The target is a bacterial phosphatidylethanolamine-binding protein.

Target sequence: MSQFNFQAEAFANGEMIPVQLTCDGKNVSPRLKWQGVPAGAKSLALIMEDPDSPMGVFVHWSLYNIEPTLTALPEALEKLTHLPGIGTQGLNDFDAVGYDGPCPSCGSSHHYTFDLYALDLPPQLPAALPGADLKKAIQGHIIASAHYTGEYARCGEA

Starting binder sequence: RSERRIRRARRRFRKRMKRFLRDMRERRRRAGGNAGISREDQEKFYEMMEEQKEELEEILEEQ

Here is the predicted structure of the unmutated complex.
Amino acid sequence: MSQFNFQAEAFANGEMIPVQLTCDGKNVSPRLKWQGVPAGAKSLALIMEDPDSPMGVFVHWSLYNIEPTLTALPEALEKLTHLPGIGTQGLNDFDAVGYDGPCPSCGSSHHYTFDLYALDLPPQLPAALPGADLKKAIQGHIIASAHYTGEYARCGEA
Amino acid sequence: RSERRIRRARRRFRKRMKRFLRDMRERRRRAGGNAGISREDQEKFYEMMEEQKEELEEILEEQ
């Protein structure tokens, strides 16, 4: 029961996000895994964000109502509000359900944060929550968190 | 004075963005519903945000 840890399989923490997870490729969600979910967690929530977006923090993906016994996500989740055996997806800041990957403006590099939260909330939040509403709903209910980052830049060196 | 210009600029942007998001959802529906946001639509979305940021900065600089 030591540490709540979170990894993406396709890229190391702080490294470049591979093209298949971005608008320049298949635009599919990453395979993820985690360990050390604390006792007392009733659900998990995952939020992927771009803090470098021109108008402030931009939510690319959210997945919540995750059972605390789940320890991994497969690549390329369906873009549906309910994923049996996995959880519930919210609206990203494109106003679409599920994952839409990095697509920063040409010539700029953005950081993308993935935060996994262990919550004392049961897995009963409504589907299709916008990112701001999800963050508000989990505020005060986070008992542990795990953080992971990636980078992506477009129109760099060929 | 600058607060009024900023509020007006934000209101115009919200209307433009609402229209863009509606049109984008319709394009997504025609493409099959499970498709991700197209590269073109994501690029246009970021362009719109950059334009809004520049407009707001220009208003603040004129103070």

All structures here, and every verdict on whether an edit strengthens, weakens or preserves binding, come from computation rather than measurement.

## Trial 1: position 50

If the starting binder, our first template, has glutamate 50 changed to serine, it is predicted to bind the target worse. In the binder's second helix, Glu50 rests against the target's Pro54 and hydrogen-bonds to its Ser105. Serine may be too short to do the same, but the variant cannot be placed reliably on the target. The template keeps Glu50.

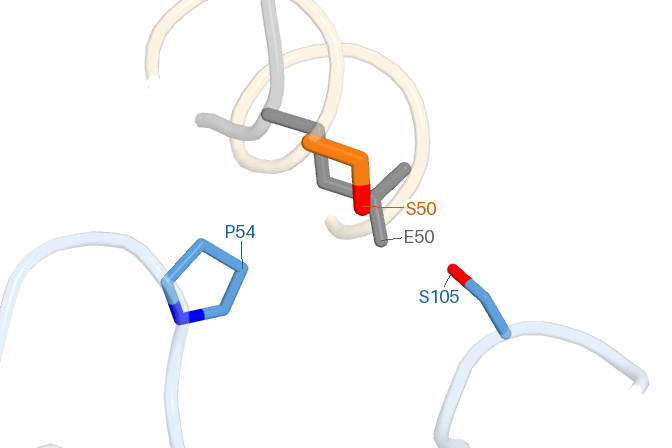
Glutamate 50 to serine beside the target's Pro54 and Ser105, with the old side chain gray, the new one orange and target residues blue. Dashes in these pictures mark polar contacts in a single prediction; the text goes by what most predictions agree on, which may be fewer bonds.

## Trial 2: position 35

Alanine 35 to valine: a better binder, by prediction. This residue lies in the loop between the binder's helices and only grazes the target's Lys79, before and after. The contacts do not explain the gain, though a branched side chain might restrict the loop's shape. Val35 enters the template.

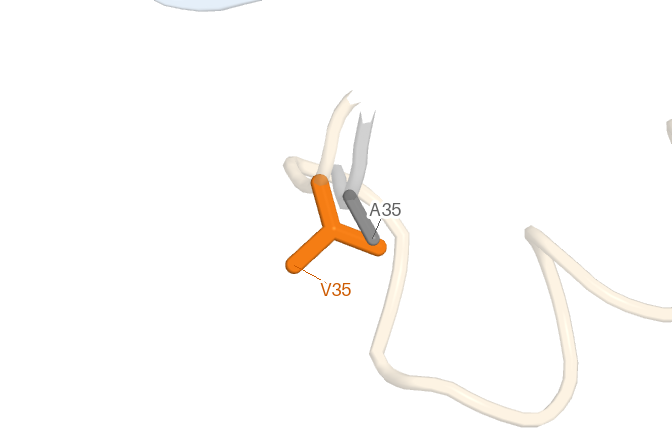
Alanine 35 to valine, with no target residue near enough to draw.

## Trial 3: positions 13 and 39

When phenylalanine 13 to asparagine and arginine 39 to lysine are modeled together, the complex is stabilized. Position 13, in the first helix, has no lasting target contact either way. Lys39, in the second, keeps arginine's salt bridge to the target's Asp24, remains near its like-charged Arg154, and adds contact with its Cys23. The slimmer lysine tip may fit better, but neither edit is tested alone. Both are carried forward.

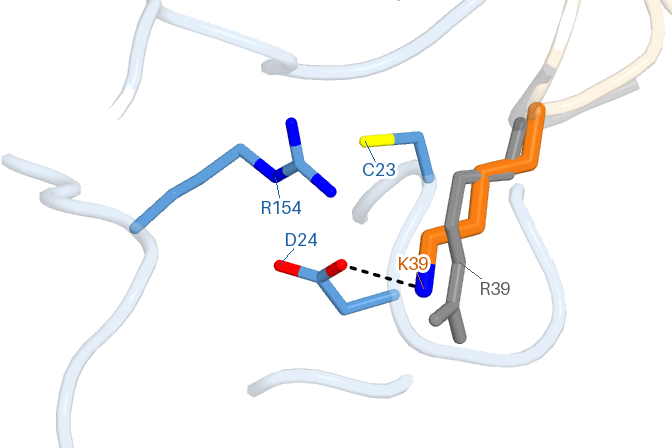
Arginine 39 to lysine, with the target's Cys23, Asp24 and Arg154.

## Trial 4: positions 28 and 34

The modeled complex suggests that arginine 28 to isoleucine with asparagine 34 to isoleucine greatly loosens binding relative to the template. The binder's Arg28, in the first helix, lies against the target's Ala96, and its loop residue Asn34 against the target's Leu80. Those partners are nonpolar, yet the variant finds no dependable binding position. Isoleucine may lack arginine's reach or disturb the loop. Both edits are dropped.

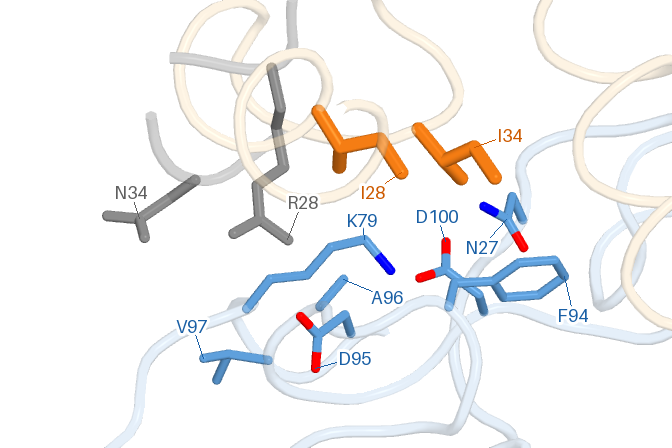
Arginine 28 and asparagine 34 to isoleucine, laid onto the earlier design's pose near the target's Lys79, Asp95, Ala96 and Asp100.

## Trial 5: positions 24 and 37

If the binder is given methionine 24 to lysine and isoleucine 37 to phenylalanine, it is expected to bind much worse. The binder's Met24, in the first helix, helps cover the target's Phe94, a contact lysine gives up. In the loop, Ile37 touches the target's Phe94, Ala96 and Asp100, with a backbone hydrogen bond to Asp100. Phenylalanine retains only the Phe94 contact. Charge beside the ring or extra bulk in the loop could be responsible. Neither edit is kept.

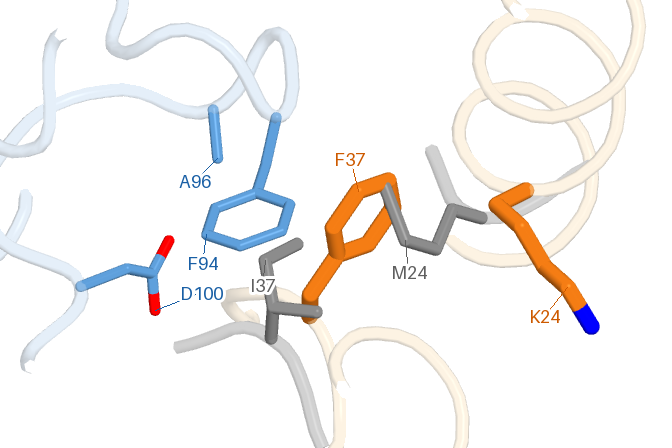
Methionine 24 to lysine and isoleucine 37 to phenylalanine, with the target's Phe94, Ala96 and Asp100.

## Trial 6: positions 42 and 45

Glutamine 42 to glutamate with phenylalanine 45 to arginine: a far worse binder, as computed. From the binder's second helix, Gln42 meets the target's Phe94 and Cys103, while Phe45 meets its Phe58 and Phe94. The variant has no trustworthy placement. Burying charges against this nonpolar patch probably costs too much, since they must shed water. The template stands.

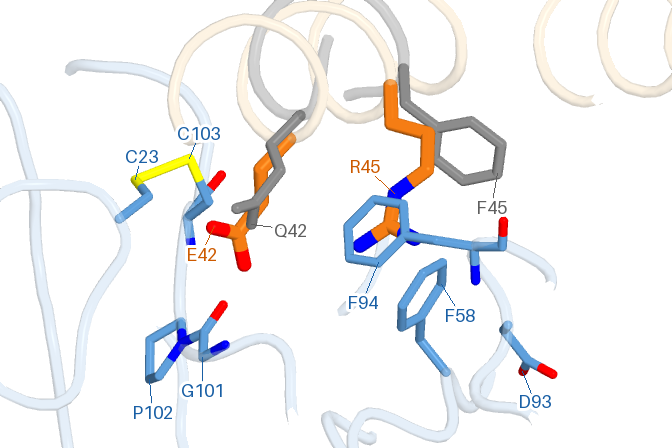
Glutamine 42 to glutamate and phenylalanine 45 to arginine, laid onto the earlier design's pose near the target's Phe58, Phe94 and Cys103.

## Trial 7: positions 39 and 42

When lysine 39 to methionine and glutamine 42 to tyrosine are modeled, the complex is destabilized. Tyr42 adds contact with the target's Cys23 and hydrogen bonds to its Asn27 and Gly101 backbone, and the binder's Arg28 gains a salt bridge to the target's Asp100. However, Met39 cannot pair with the target's Asp24, and the binder's Glu43 and Ile37 let go of the target's Arg154 and Ala96, respectively. The losses apparently outweigh the gains, and both edits are discarded.

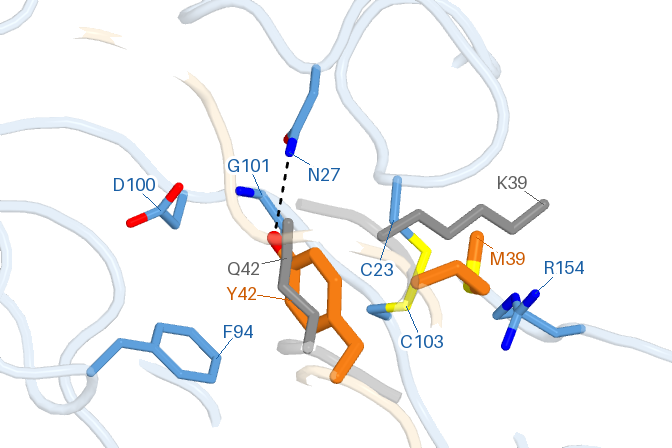
Lysine 39 to methionine and glutamine 42 to tyrosine, with the target's Cys23, Asn27, Gly101 and Arg154.

## Trial 8: position 42

The modeled complex suggests that glutamine 42 to methionine tightens binding. Met42 preserves the contacts with the target's Phe94 and Cys103 and also reaches its Cys23. Methionine is about as long as glutamine but has no amide to strip of water, which plausibly suits these aromatic and sulfur-bearing neighbors. Met42 joins the template.

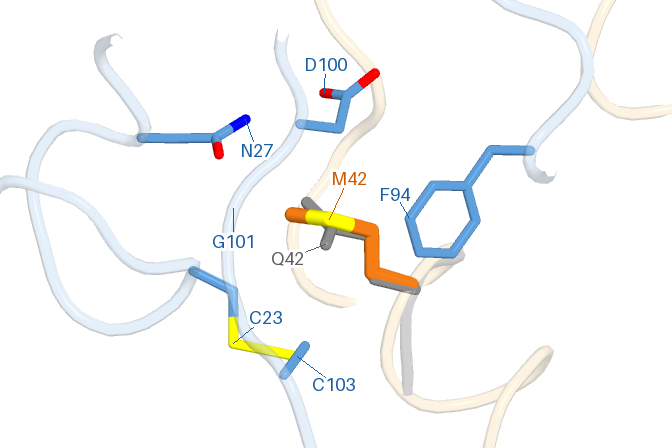
Glutamine 42 to methionine, with the target's Cys23, Phe94 and Cys103.

## Trial 9: positions 37 and 45

Given isoleucine 37 to valine and phenylalanine 45 to tyrosine, the binder is predicted to bind better. Val37 gives up the target's Ala96 but stays against Phe94 and Asp100, and the backbone hydrogen bond to Asp100, by now absent with isoleucine, returns. Tyr45 meets the target's Phe58 and Phe94 as before, while the binder's Tyr46 loses touch with the target's Cys103. A smaller residue may let the loop sit closer, though this trial cannot separate the edits. Both are adopted.

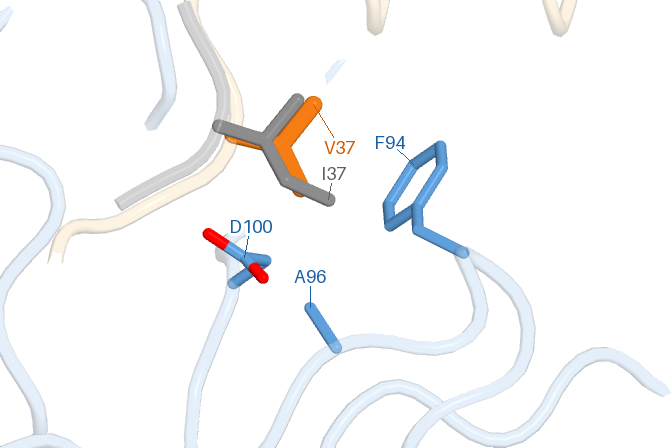
Isoleucine 37 to valine, with the target's Phe94, Ala96 and Asp100.

## Trial 10: position 36

Glycine 36 to lysine: a worse binder, in the prediction. The binder's loop glycine only skims the target's Asn27, Lys79 and Asp100. Lysine lies against Asn27 and Lys79 and hydrogen-bonds to the target's Lys26 backbone, while the binder's Glu50 regains its hydrogen bond to the target's Ser105. Despite these additions, the loop may need glycine's flexibility, or the nearby lysines may repel. Gly36 stays.

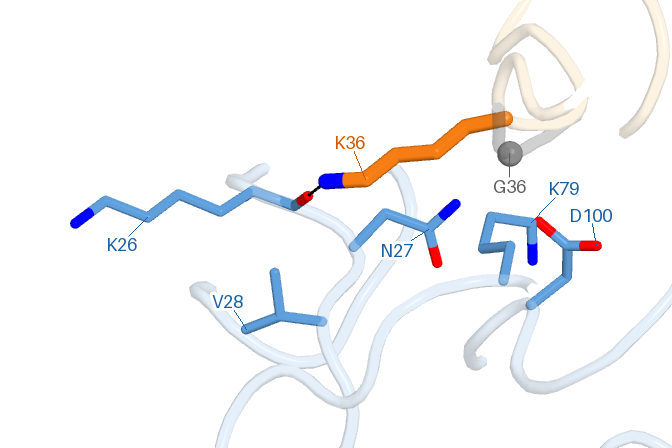
Glycine 36 to lysine, with the target's Lys26, Asn27 and Lys79.

## Trial 11: position 25

When arginine 25 to lysine is modeled, the stability of the complex is essentially unaffected. The first helix loses its salt bridge to the target's Asp95, while the binder's Tyr46 recovers contact with the target's Cys103. Either the bridge contributes little or the changes offset each other. The template retains Arg25.

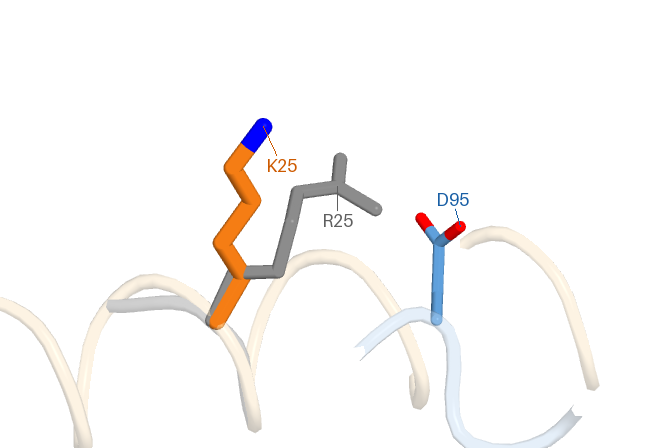
Arginine 25 to lysine, with the target's Asp95.

## Trial 12: positions 39 and 50

The modeled complex suggests that lysine 39 to isoleucine with glutamate 50 to arginine loosens binding severely. Ile39 touches the target's Cys23 and Arg154 but forfeits the Asp24 salt bridge, and Arg50 leaves the target's Pro54 and Ser105.

Contacts shift elsewhere too. The binder's Arg25 releases the target's Asp95, its Arg28 trades the target's Asp95 and Ala96 for Asp100 and the like-charged Lys79, and its Asn34 hydrogen-bonds to that lysine's backbone. Losing both second-helix holds may have repositioned the binder. The template is unchanged.

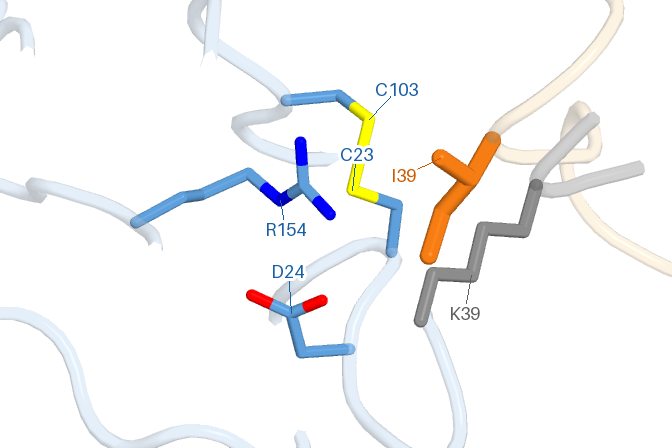
Lysine 39 to isoleucine, with the target's Cys23, Asp24 and Arg154.

## Trial 13: position 47

If the binder is given glutamate 47 to glutamine, it is expected to bind about as before. Either side chain only brushes the target's Ser105 from the second helix, so the charge seems to matter little. The template keeps Glu47.

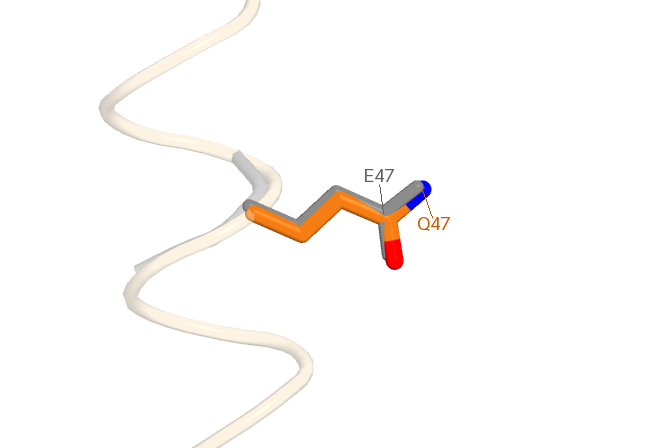
Glutamate 47 to glutamine, with no target residue within drawing range.

## Trial 14: position 56

Leucine 56 to threonine: no appreciable change in predicted binding. Late in the binder's second helix, Leu56 makes glancing contact with the target's Met55, and threonine makes none that persists. So faint a contact appears dispensable. Leu56 remains.

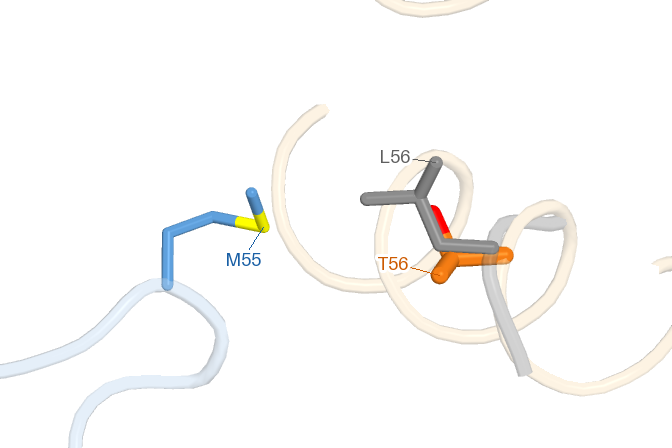
Leucine 56 to threonine, with the target's Met55.

## Trial 15: position 45

When tyrosine 45 to phenylalanine is modeled, the complex is about as stable as before. Both rings sit against the target's Phe58 and Phe94, so the hydroxyl seems optional. Because this reverses one edit of trial 9, it points to Val37 as the likelier source of that gain. The template keeps Tyr45.

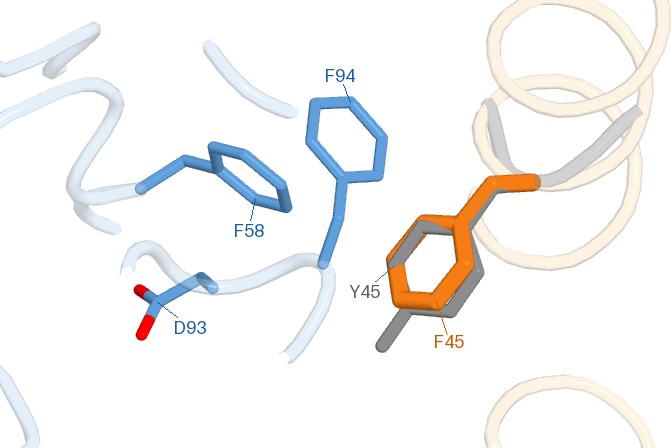
Tyrosine 45 to phenylalanine, with the target's Phe58, Asp93 and Phe94.

## Trial 16: position 43

The modeled complex suggests that glutamate 43 to arginine loosens binding. The binder's Glu43 forms a salt bridge with the target's Arg154. Arg43 still touches that residue but now sets positive against positive. A new contact between the binder's Tyr46 and the target's Phe58 apparently cannot compensate, and the edit is dropped.

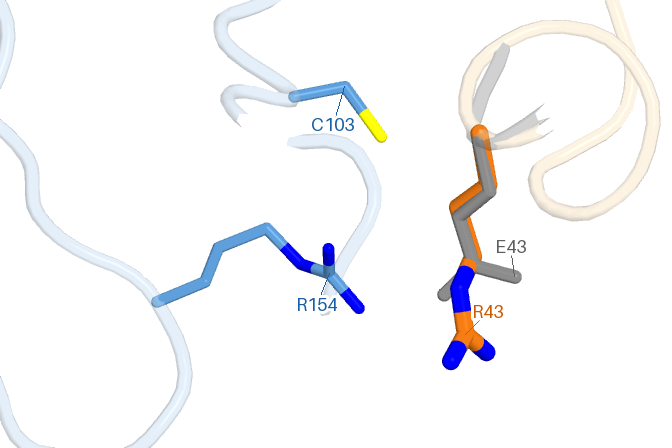
Glutamate 43 to arginine, with the target's Cys103 and Arg154.

## Trial 17: positions 47 and 52

With glutamate 47 to glycine and glutamine 52 to asparagine, the binder is predicted to bind much as it did. Position 47 remains marginal to the target's Ser105, and the shorter Asn52 still reaches the target's Met55. Although glycine tends to weaken helices, this pair seems tolerated. Neither edit is carried forward.

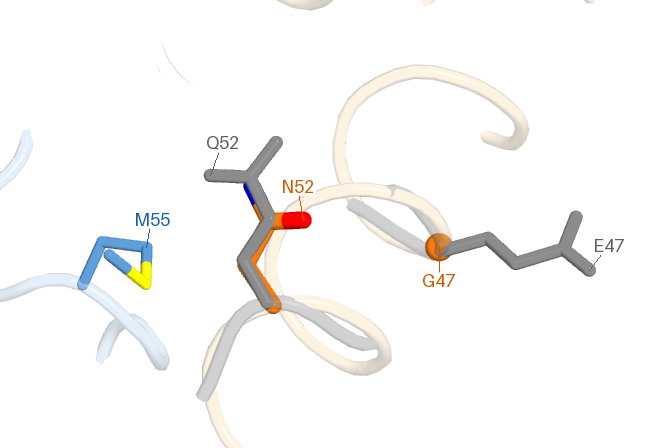
Glutamate 47 to glycine and glutamine 52 to asparagine, with the target's Met55.

## Trial 18: position 39

Lysine 39 to glutamate: a much worse binder, according to the model. Lys39 pairs with the target's Asp24, where glutamate would be repelled, and the variant cannot be positioned with any certainty. The target's nearby Arg154 might have welcomed a negative charge, but Asp24 appears to dominate. Lys39 stays.

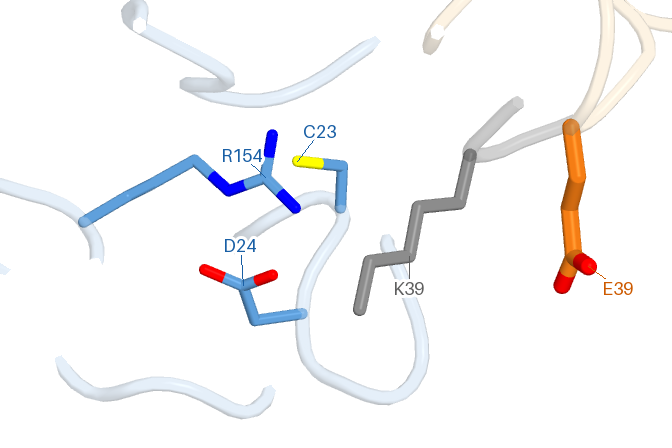
Lysine 39 to glutamate, with the target's Cys23, Asp24 and Arg154.

## Trial 19: positions 39 and 53

When lysine 39 to proline and lysine 53 to phenylalanine are modeled, the complex is strongly destabilized. Pro39 loses the salt bridge to the target's Asp24 and hardly reaches its Cys23 and Cys103. Phe53 keeps lysine's contact with the target's Pro54, and the binder's Glu50 hydrogen-bonds to the target's Ser105. Position 39 is the likelier cause, since every variant lacking a positive charge there fares worse. Both edits are set aside.

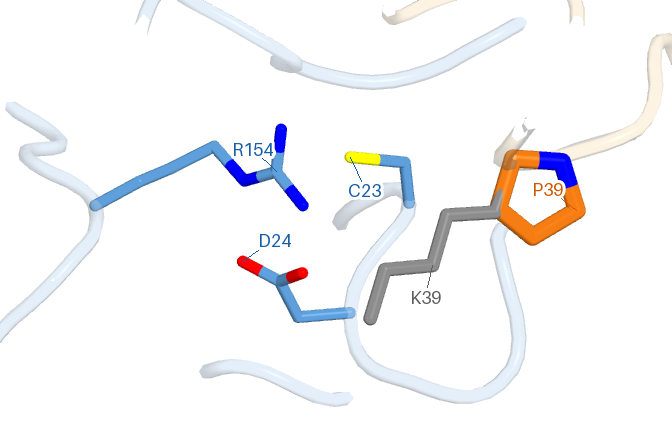
Lysine 39 to proline, with the target's Cys23, Asp24 and Arg154.

## What the predictions favor

The best design is the template from trial 9, carrying Asn13, Val35, Val37, Lys39, Met42 and Tyr45. It is predicted to bind far better than the start, with a confidently modeled interface.

Final binder sequence: RSERRIRRARRRNRKRMKRFLRDMRERRRRAGGNVGVSKEDMEKYYEMMEEQKEELEEILEEQ

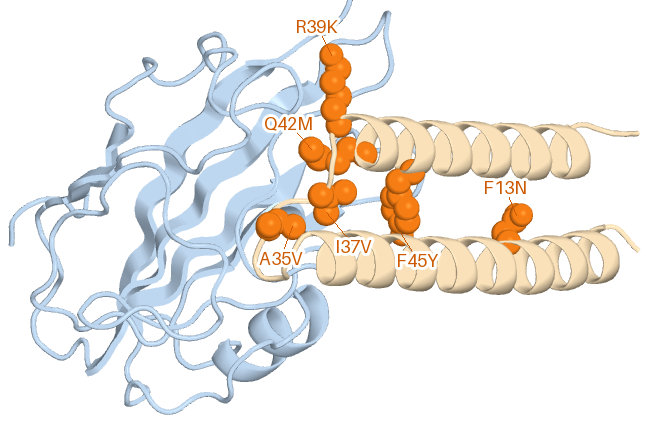
The final complex, with the target pale blue, the binder pale orange and side chains that differ from the start as orange spheres.

The predictions favor a nonpolar cover for the target's Phe94, supplied by the binder's Leu21, Met24, Val37, Met42 and Tyr45. Methionine suits position 42, and either tyrosine or phenylalanine suits 45. The binder's Tyr46 hydrogen-bonds to the target's Asp50 and His60, and its Met49 lies against the target's Pro54, Met55 and Phe58. Both look central, but neither was varied.

Around this core, the models prefer a positive residue at binder position 39 for the target's Asp24, a negative one at 43 for its Arg154, and glutamate at 50 beside its Pro54 and Ser105. The binder's loop does best with valine at 35, glycine at 36 and a compact branched residue at 37. Positions 25, 47, 52 and 56 tolerate the substitutions tried.

The predictions argue against removing the positive charge at 39, reversing the charge at 43, or replacing Arg28 and Asn34 together with isoleucine. Paired edits also warn against charges in the cover over the target's Phe94 and a bulky ring at binder position 37.